Engineer: The target is Cu-Zn superoxide dismutase from Halocynthia roretzi: SIKAVCVLVGSVKGTLNFKQDAIGSCTVTGEVSGLIPGKHGFHIHEYGDLTNGCTSSGGHFNPFKQIHGAPEDDIRHVGDLGNITADSSGVATVNITDRMISLTGEHSIIGRAVVVHAGEDDLGKGGHEDSKTTGHAGGRLSCGVIGINHL

The starting binder is a nanobody: QVQLVESGGGLVQAGGSLRLSCAASGFTVSENTMAWFRRAPGKEREFVAAIYGSGGNTFYTDSVKGRFTISRDHAKNTVSLQMNSLRPEDTAVYYCAALVWNPTLGKRRMYWGQGTRVTVSA

Computed backbone of the complex, before any changes:
């Protein structure tokens, strides 16, 4: 199987594991700690370039030039993984299976970045000018490069 | 032991200002995420503002952007909320909160102050 890993750096901490199954879906698992309780935007950004913190990672990974959406929408960025939800201890347990992200092929997410946002992703439906681009999710709390797992 | 004590609440007319303060003990404000929440009568507690320890990034709920400012004072170990252009809908009990490592639990925990009441009259 194909696997990847991302270690988040910033004020929130976490390690995310990616596993591509035989039928093409990719599962993201792990924990993110240090979050204010509630929903936080959780996206793959185009560049694994962290030379200017999370800003240099660019926008959401969007190879098909779509608008921002929810993970279940047909129209979305490839990187649109929605929200993770932090419990009362500030921990979000991540368990996402997604049909659009991939660890192989032309649009592989390996070498790109995970970004965890300060606010909730409105999933393109919040009616703000940036709902269709960033989901109105606010600033970037932490980010990490998606790398090949050493197994 | 972690303790949070809010102050600065009171009665103010619409359009006025208040500054809330939260004195922290048992941890360093600059190293931890600090937040303000509020609970309006008959409603659930809602997020207002946060300041994250790393880099000092701030985040505000939409209804207070441009009117409220969260800040911290490292020397006094406090976090503050400057509230300007107050409206009757800002009436609530305001709570200081901090996300701090709890060594007995072996994980971080959200700690809450007792709350300070803000009433904005029309």
């Amino acid at each position: 199987s194909i696997k990847a890993v991302c270690v988040l750096v910033g004020s929130v901490k976490g390690t995310l594991n990616f596993k591509q199954d035989a039928i093409g879906s990719c599962t993201v698992t792990g924990e993110v700690s240090g979050l204010i309780p509630g929903k936080h935007g959780f996206h793959i950004h185009e560049y694994g370039d962290l030379t200017n913190g999370c800003t240099s990672s660019g926008g959401h990974f969007n190879p098909f030039k779509q608008i921002h959406g929810a993970p279940e929408d047909d129209i979305r960025h490839v990187g649109d993984l929605g929200n993770i939800t932090a419990d009362s201890s500030g921990v979000a347990t991540v368990n996402i299976t997604d049909r659009m992200i991939s660890l192989t092929g032309e649009h592989s997410i390996i070498g790109r970045a995970v970004v965890v946002h300060a606010g909730e992703d409105d999933l393109g439906k919040g009616g703000h000018e940036d709902s269709k681009t960033t989901g109105h999710a606010g600033g970037r709390l932490s980010c990490g490069v998606i790398g090949i797992n050493h197994l | 032991q972690v303790q949070l004590v809010e102050s600065g609440g009171g009665l103010v007319q619409a359009g006025g200002s208040l500054r809330l303060s939260c004195a922290a003990s048992g941890f360093t404000v600059s190293e931890n995420t600090m937040a303000w929440f509020r609970r309006a009568p008959g409603k659930e507690r809602e997020f207002v503002a946060a300041i994250y320890g790393s880099g000092g990034n701030t985040f505000y709920t939409d209804s207070v952007k441009g009117r409220f400012t969260i800040s911290r004072d490292h020397a006094k170990n406090t976090v503050s909320l400057q509230m300007n252009s107050l409206r009757p809908e800002d009436t609530a009990v305001y709570y200081c909160a901090a996300l701090v490592w709890n060594p007995t639990l072996g994980k971080r925990r959200m700690y809450w102050g007792q709350g300070t009441r803000v009433t904005v009259s029309a």

Where does it sit?

Analyst: On a patch of target loops and strands that includes Ser11, Gly34 through Pro37, Gly90, Ala118, Gly119, His136 and Leu141. Numbering is sequential along each chain, with no antibody scheme. All structures and outcomes here come from computation, not measurement.

Engineer: What happens with Phe59→Leu in CDR2 and Leu99→Gln in CDR3?

Analyst: The design ranks far worse. Originally Phe59 lies against target Ala118 and Gly119, and Leu99 against target Gly34, Leu35 and Gly90. With both replaced, no reliable binding pose emerges. A smaller side chain at 59 or a polar one at 99 could spoil that packing, but their effects can't be separated. The starting sequence remains the working design.

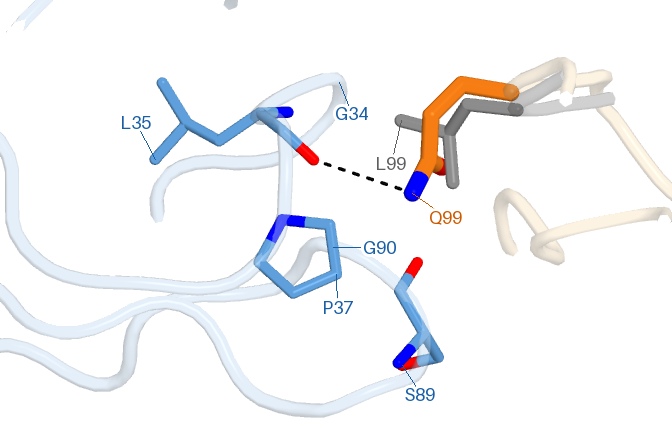
Leu99→Gln, with the old side chain in gray, the new one in orange, and target residues including Gly34, Leu35 and Gly90 in blue. Dashes in these pictures mark polar contacts in a single prediction; only those that persist from model to model count as bonds in the text.

Engineer: And Tyr52→Ser in CDR2, with Leu99→Val?

Analyst: Predicted binding is greatly reduced, so neither is kept. Tyr52 contacts target Ser11, Ile36 and Leu141, a span serine could hardly cover, and valine has less reach than Leu99. Lost nonpolar contact is a plausible cause, though the new complex is too uncertain to show it.

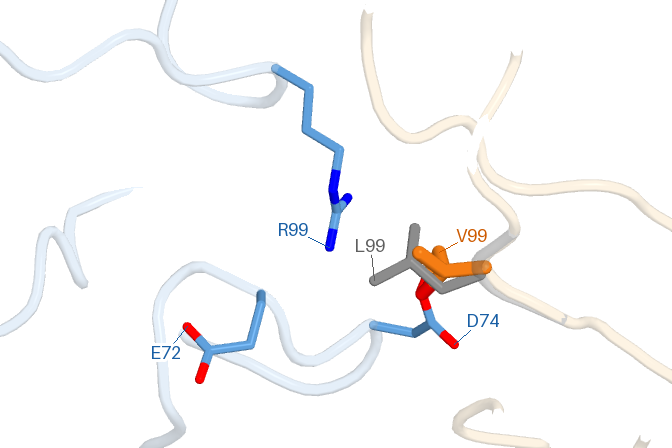
Leu99→Val, with the old binder laid onto the new pose, beside target Glu72, Asp74 and Arg99.

Engineer: What about Ser54→Glu and Asn57→Ile, both in CDR2?

Analyst: This ranks better and becomes the working design. Asn57 only grazes target Arg140, whereas Ile57 rests against target Leu141, and binder Ala50 gains contact with target Ile36. Glu54 gives up serine's contact with target Ser11 and finds no steady partner. Pairing isoleucine with a hydrophobic leucine looks like the useful part, although neither substitution is tested alone.

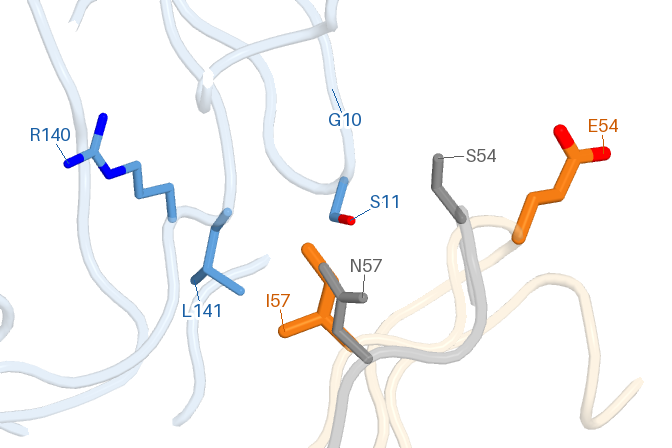
Ser54→Glu and Asn57→Ile, with target Gly10, Ser11, Arg140 and Leu141.

Engineer: How does Phe59→Tyr do?

Analyst: Predicted binding is essentially unchanged. Either ring covers target Ala118, Gly119 and Gly138, small residues that can let a flat side chain approach the backbone. Elsewhere, Glu54 gains a hydrogen bond to the backbone of target Ser11, while Ala50 loses target Ile36. The hydroxyl brings no evident benefit, and Phe59 stays.

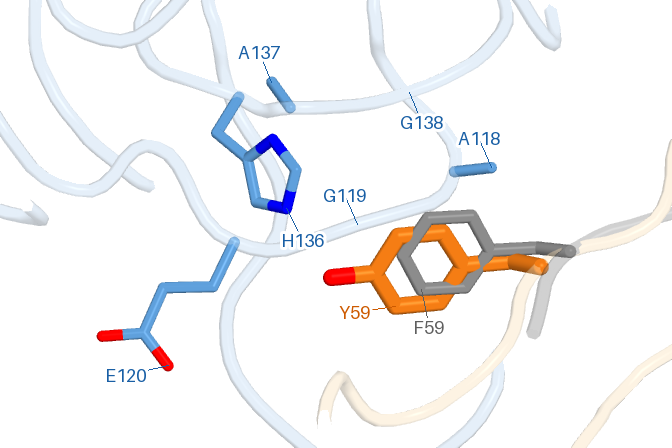
Phe59→Tyr beside target Ala118, Gly119 and Gly138.

Engineer: Suppose Phe59→Met comes with Leu99→Ser.

Analyst: The calculation strongly disfavors that pair, and it is dropped. The nanobody can no longer be placed with confidence. Methionine removes the ring over target Ala118, Gly119 and Gly138, and serine removes most of the side chain meeting target Gly34, Leu35 and Gly90. Either loss could be responsible.

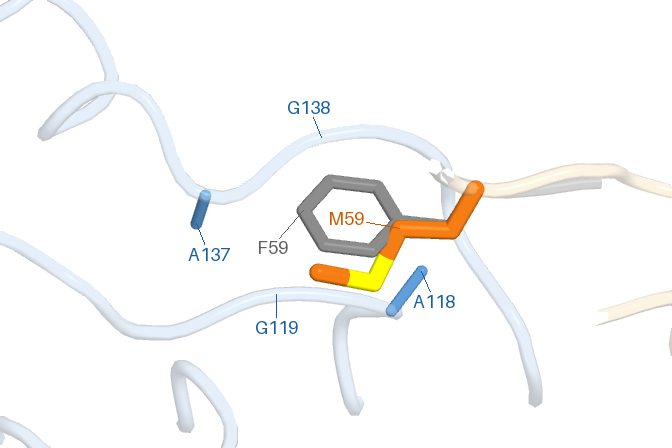
Phe59→Met with target Ala118, Gly119, Ala137 and Gly138.

Engineer: What does Thr33→Ala do in CDR1?

Analyst: The modelled interaction gets stronger, and Ala33 joins the working design. Both side chains touch target Ile36, which now meets binder Ala35 in place of Ala50. Glu54 also hydrogen-bonds to the backbone of target Ser11, and Arg108 reaches target Gly34. Removing a polar hydroxyl beside the hydrophobic isoleucine may let these surfaces settle together.

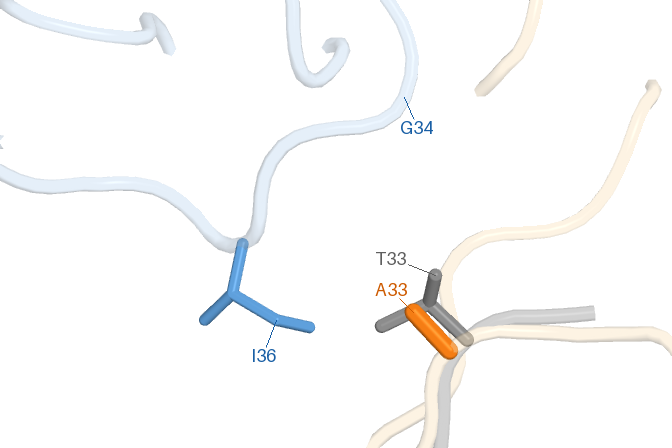
Thr33→Ala next to target Gly34 and Ile36.

Engineer: And Lys107→Arg with Arg108→Pro, in CDR3?

Analyst: That design is expected to be a stronger binder, so both carry forward. Position 107 stays peripheral: lysine brushes target Ser89, and arginine brushes target Glu31, Ser89 and Val91. Pro108 trades arginine's contact with target Gly34 for target Ser33 and Val91. Binder Trp101 gains target Lys13, while Met110 loses target Ile36. Better loop packing or less positive charge near that lysine may help, but the credit belongs to the pair.

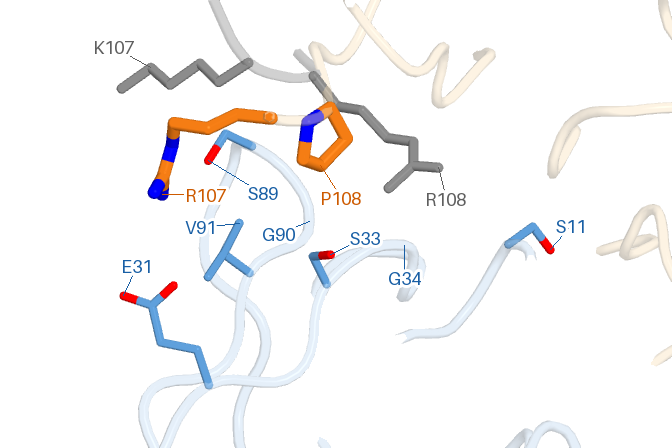
Lys107→Arg and Arg108→Pro among target Glu31, Ser33, Gly34, Ser89 and Val91.

Engineer: Staying in CDR3, what of Trp101→Phe with Pro108→Arg?

Analyst: It ranks worse, and the working design stands. Phe101 fails to keep tryptophan's contact with target Lys13. Arg108 hydrogen-bonds to target Ser33 and touches target Gly34, but loses target Val91 and puts its positive charge near that same lysine. Repulsion, the smaller ring or both may outweigh the new contacts, which include some with target Gly10 and Ser11.

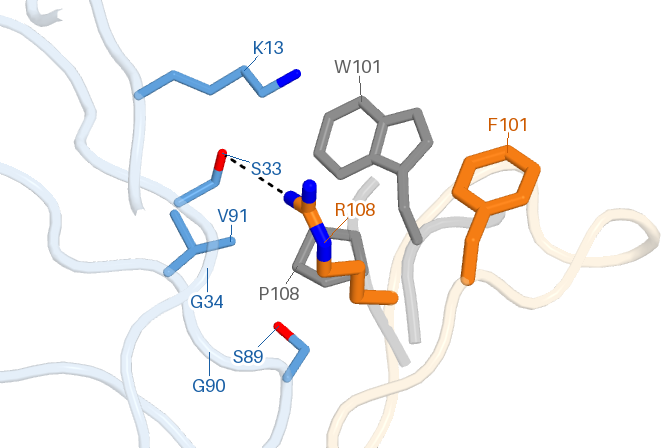
Trp101→Phe and Pro108→Arg with target Lys13, Ser33, Gly34 and Val91.

Engineer: And Pro108→Phe alone?

Analyst: The ranking is about level, so Pro108 stays. Phenylalanine keeps target Ser33 and exchanges target Val91 for Lys13 and Gly34. Farther off, binder Lys65 replaces Asp62 in hydrogen-bonding to target His136. Proline's rigidity appears dispensable, since a very different nonpolar residue does as well.

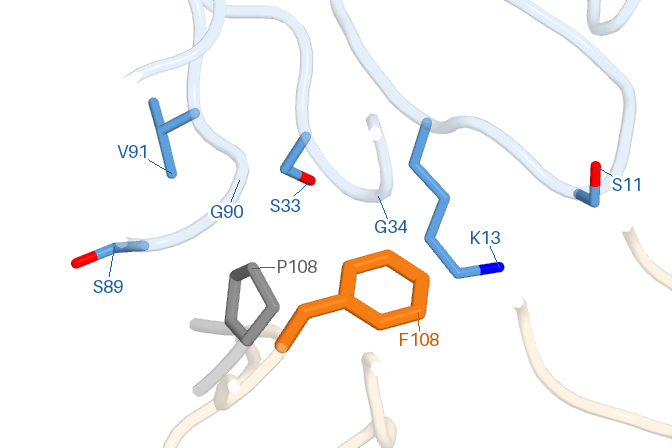
Pro108→Phe near target Lys13, Ser33, Gly34 and Val91.

Engineer: How about Ala33→Val?

Analyst: The modelled interaction is about as strong as before, and Ala33 is retained. Valine still touches target Ile36, which regains binder Ala50 and loses Ala35, and Arg107 adds a hydrogen bond to target Ser89. Since valine is roughly threonine's size, alanine's earlier advantage probably reflects polarity more than bulk.

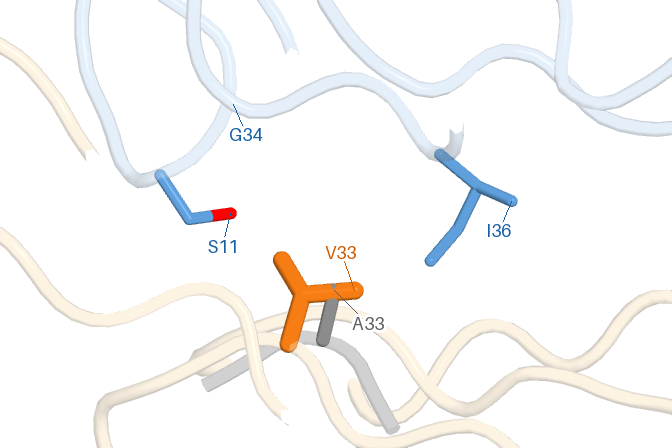
Ala33→Val with target Ser11, Gly34 and Ile36.

Engineer: What comes of Glu54→Asp plus Pro108→Met?

Analyst: The calculation has no clear preference, so neither is adopted. Asp54 keeps the backbone hydrogen bond to target Ser11 and adds further bonding and packing there. Met108 loses proline's contacts with target Ser33 and Val91, only skimming target Ser89, and Trp101 leaves target Lys13. Gains and losses may cancel, or both may matter little.

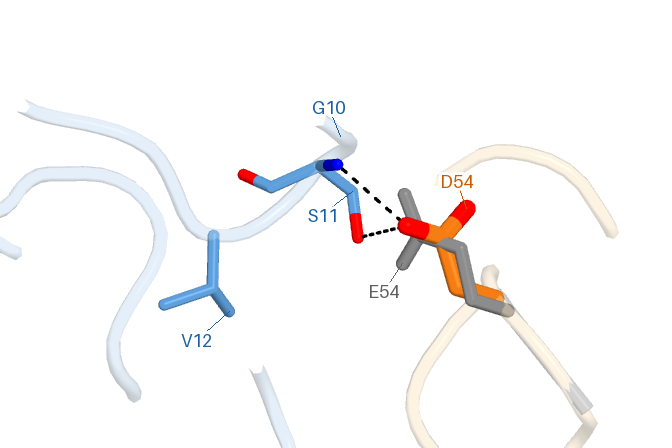
Glu54→Asp beside target Gly10, Ser11 and Val12.

Engineer: Consider Ala35→Ile in CDR1 with Tyr52→Met.

Analyst: This is expected to be a far weaker binder and is set aside. In the working design, Ala35 touches target Ile36, while Tyr52 fits against target Val12, Ile36 and Leu141 and hydrogen-bonds to the Ile36 backbone. The variant has no dependable pose. Methionine cannot reproduce tyrosine's ring or hydroxyl, and isoleucine may crowd the space alanine occupies.

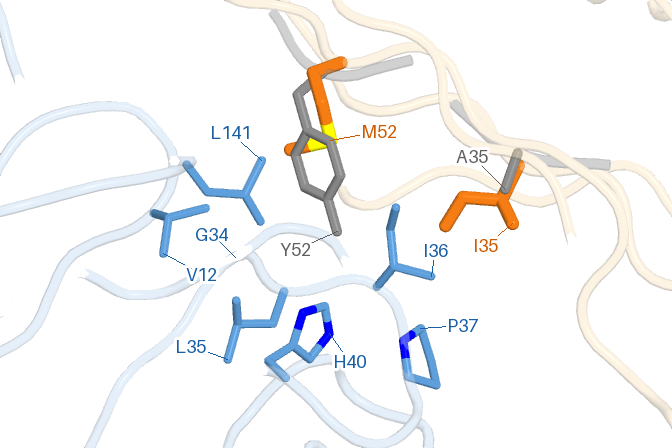
Ala35→Ile and Tyr52→Met around target Val12, Ile36, Pro37 and Leu141.

Engineer: What about Tyr52→Val and Ile57→Trp?

Analyst: The design ranks far worse, and both are discarded. Tyr52 and Ile57 share target Leu141; with the substitutions, the binding arrangement becomes uncertain. Valine may leave a gap where the tyrosine ring sits, and tryptophan may be too bulky for isoleucine's place.

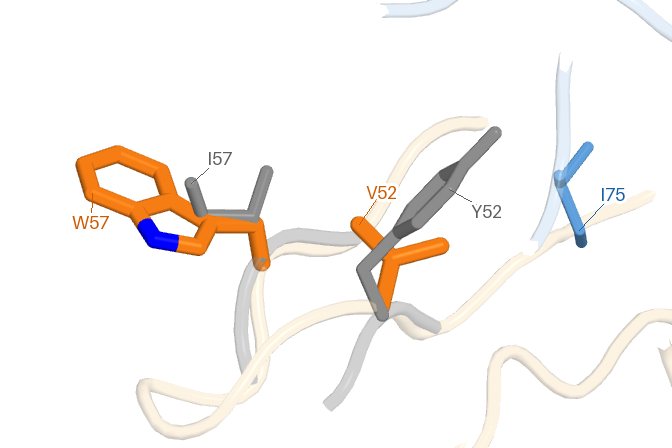
Tyr52→Val and Ile57→Trp, with the old binder laid onto the new pose, near target Ile75.

Engineer: And Tyr52→Ile with Leu99→Tyr?

Analyst: Predicted binding is sharply reduced, leaving the working design as it is. There is no trustworthy pose to read contacts from. Isoleucine is hydrophobic but cannot supply tyrosine's hydrogen bond to target Ile36, and a ring at 99 may not fit against target Gly34, Leu35 and Gly90 as leucine does.

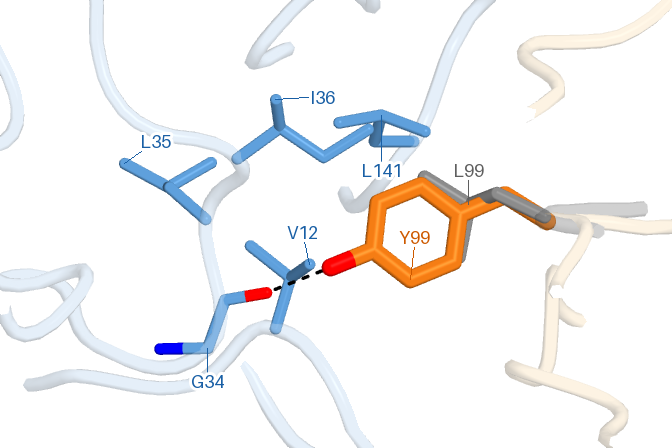
Leu99→Tyr, with the old binder laid onto the new pose, alongside target Gly34, Leu35 and Ile36.

Engineer: How do Ala33→Leu and Phe59→Gln fare?

Analyst: The modelled interaction gets much weaker, so neither carries forward. Leu33 still touches target Ile36, but Ala35 and Tyr52 lose their packing against it, and Tyr52 also loses target Val12. Gln59 keeps target Ala118 and Gly119 but loses Gly138. Leucine may push its neighbors away, and polar glutamine may be a poor substitute for a ring.

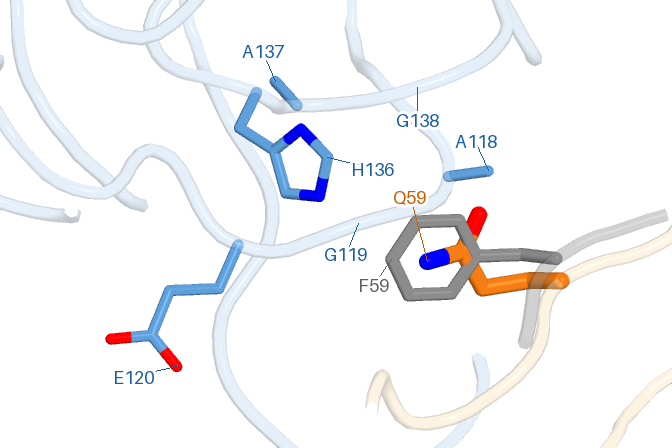
Phe59→Gln facing target Ala118, Gly119 and Gly138.

Engineer: Which design is best overall?

Analyst: The one combining Thr33→Ala, Ser54→Glu, Asn57→Ile, Lys107→Arg and Arg108→Pro. It ranks far better than the start, and its interface is predicted with confidence.

Its sequence is: QVQLVESGGGLVQAGGSLRLSCAASGFTVSENAMAWFRRAPGKEREFVAAIYGEGGITFYTDSVKGRFTISRDHAKNTVSLQMNSLRPEDTAVYYCAALVWNPTLGRPRMYWGQGTRVTVSA

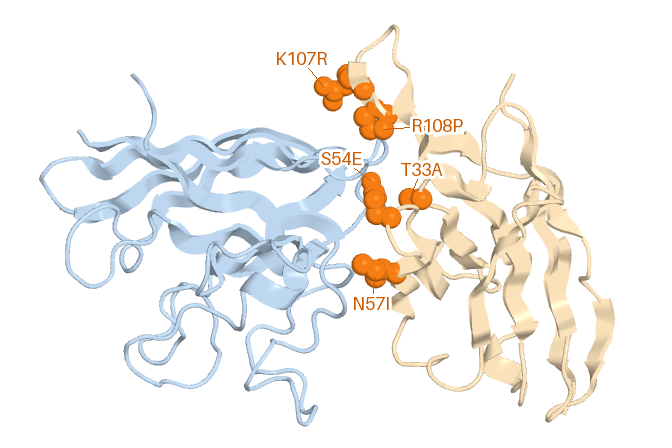
The whole final complex, with the target in pale blue, the binder in pale orange and side chains that differ from the start as orange spheres.

Engineer: So what does this target want from a binder?

Analyst: The predictions favor a largely nonpolar cradle around target Ile36, formed by binder Ala33, Ala35, Tyr52 and framework Phe37 and Phe47. Alanine or valine suits position 33. Around that core, they favor Ile57 against target Leu141, phenylalanine or tyrosine at 59 over target Ala118, Gly119 and Gly138, and Leu99 against target Gly34, Leu35 and Gly90.

At the edges, Glu54 hydrogen-bonds to target Ser11 and Asp62 to target His128 and His136, while Trp101 meets target Lys13 and Met110 meets target Pro37. Position 108 accepts proline or phenylalanine, and methionine when paired with Asp54.

The calculation strongly disfavors every design that replaces Tyr52 or Leu99 or removes the ring at 59. It also suggests avoiding leucine at 33, extra bulk at 35 or 57, and positive charge near target Lys13. These warnings all come from paired substitutions, so the blame on any single residue remains an inference.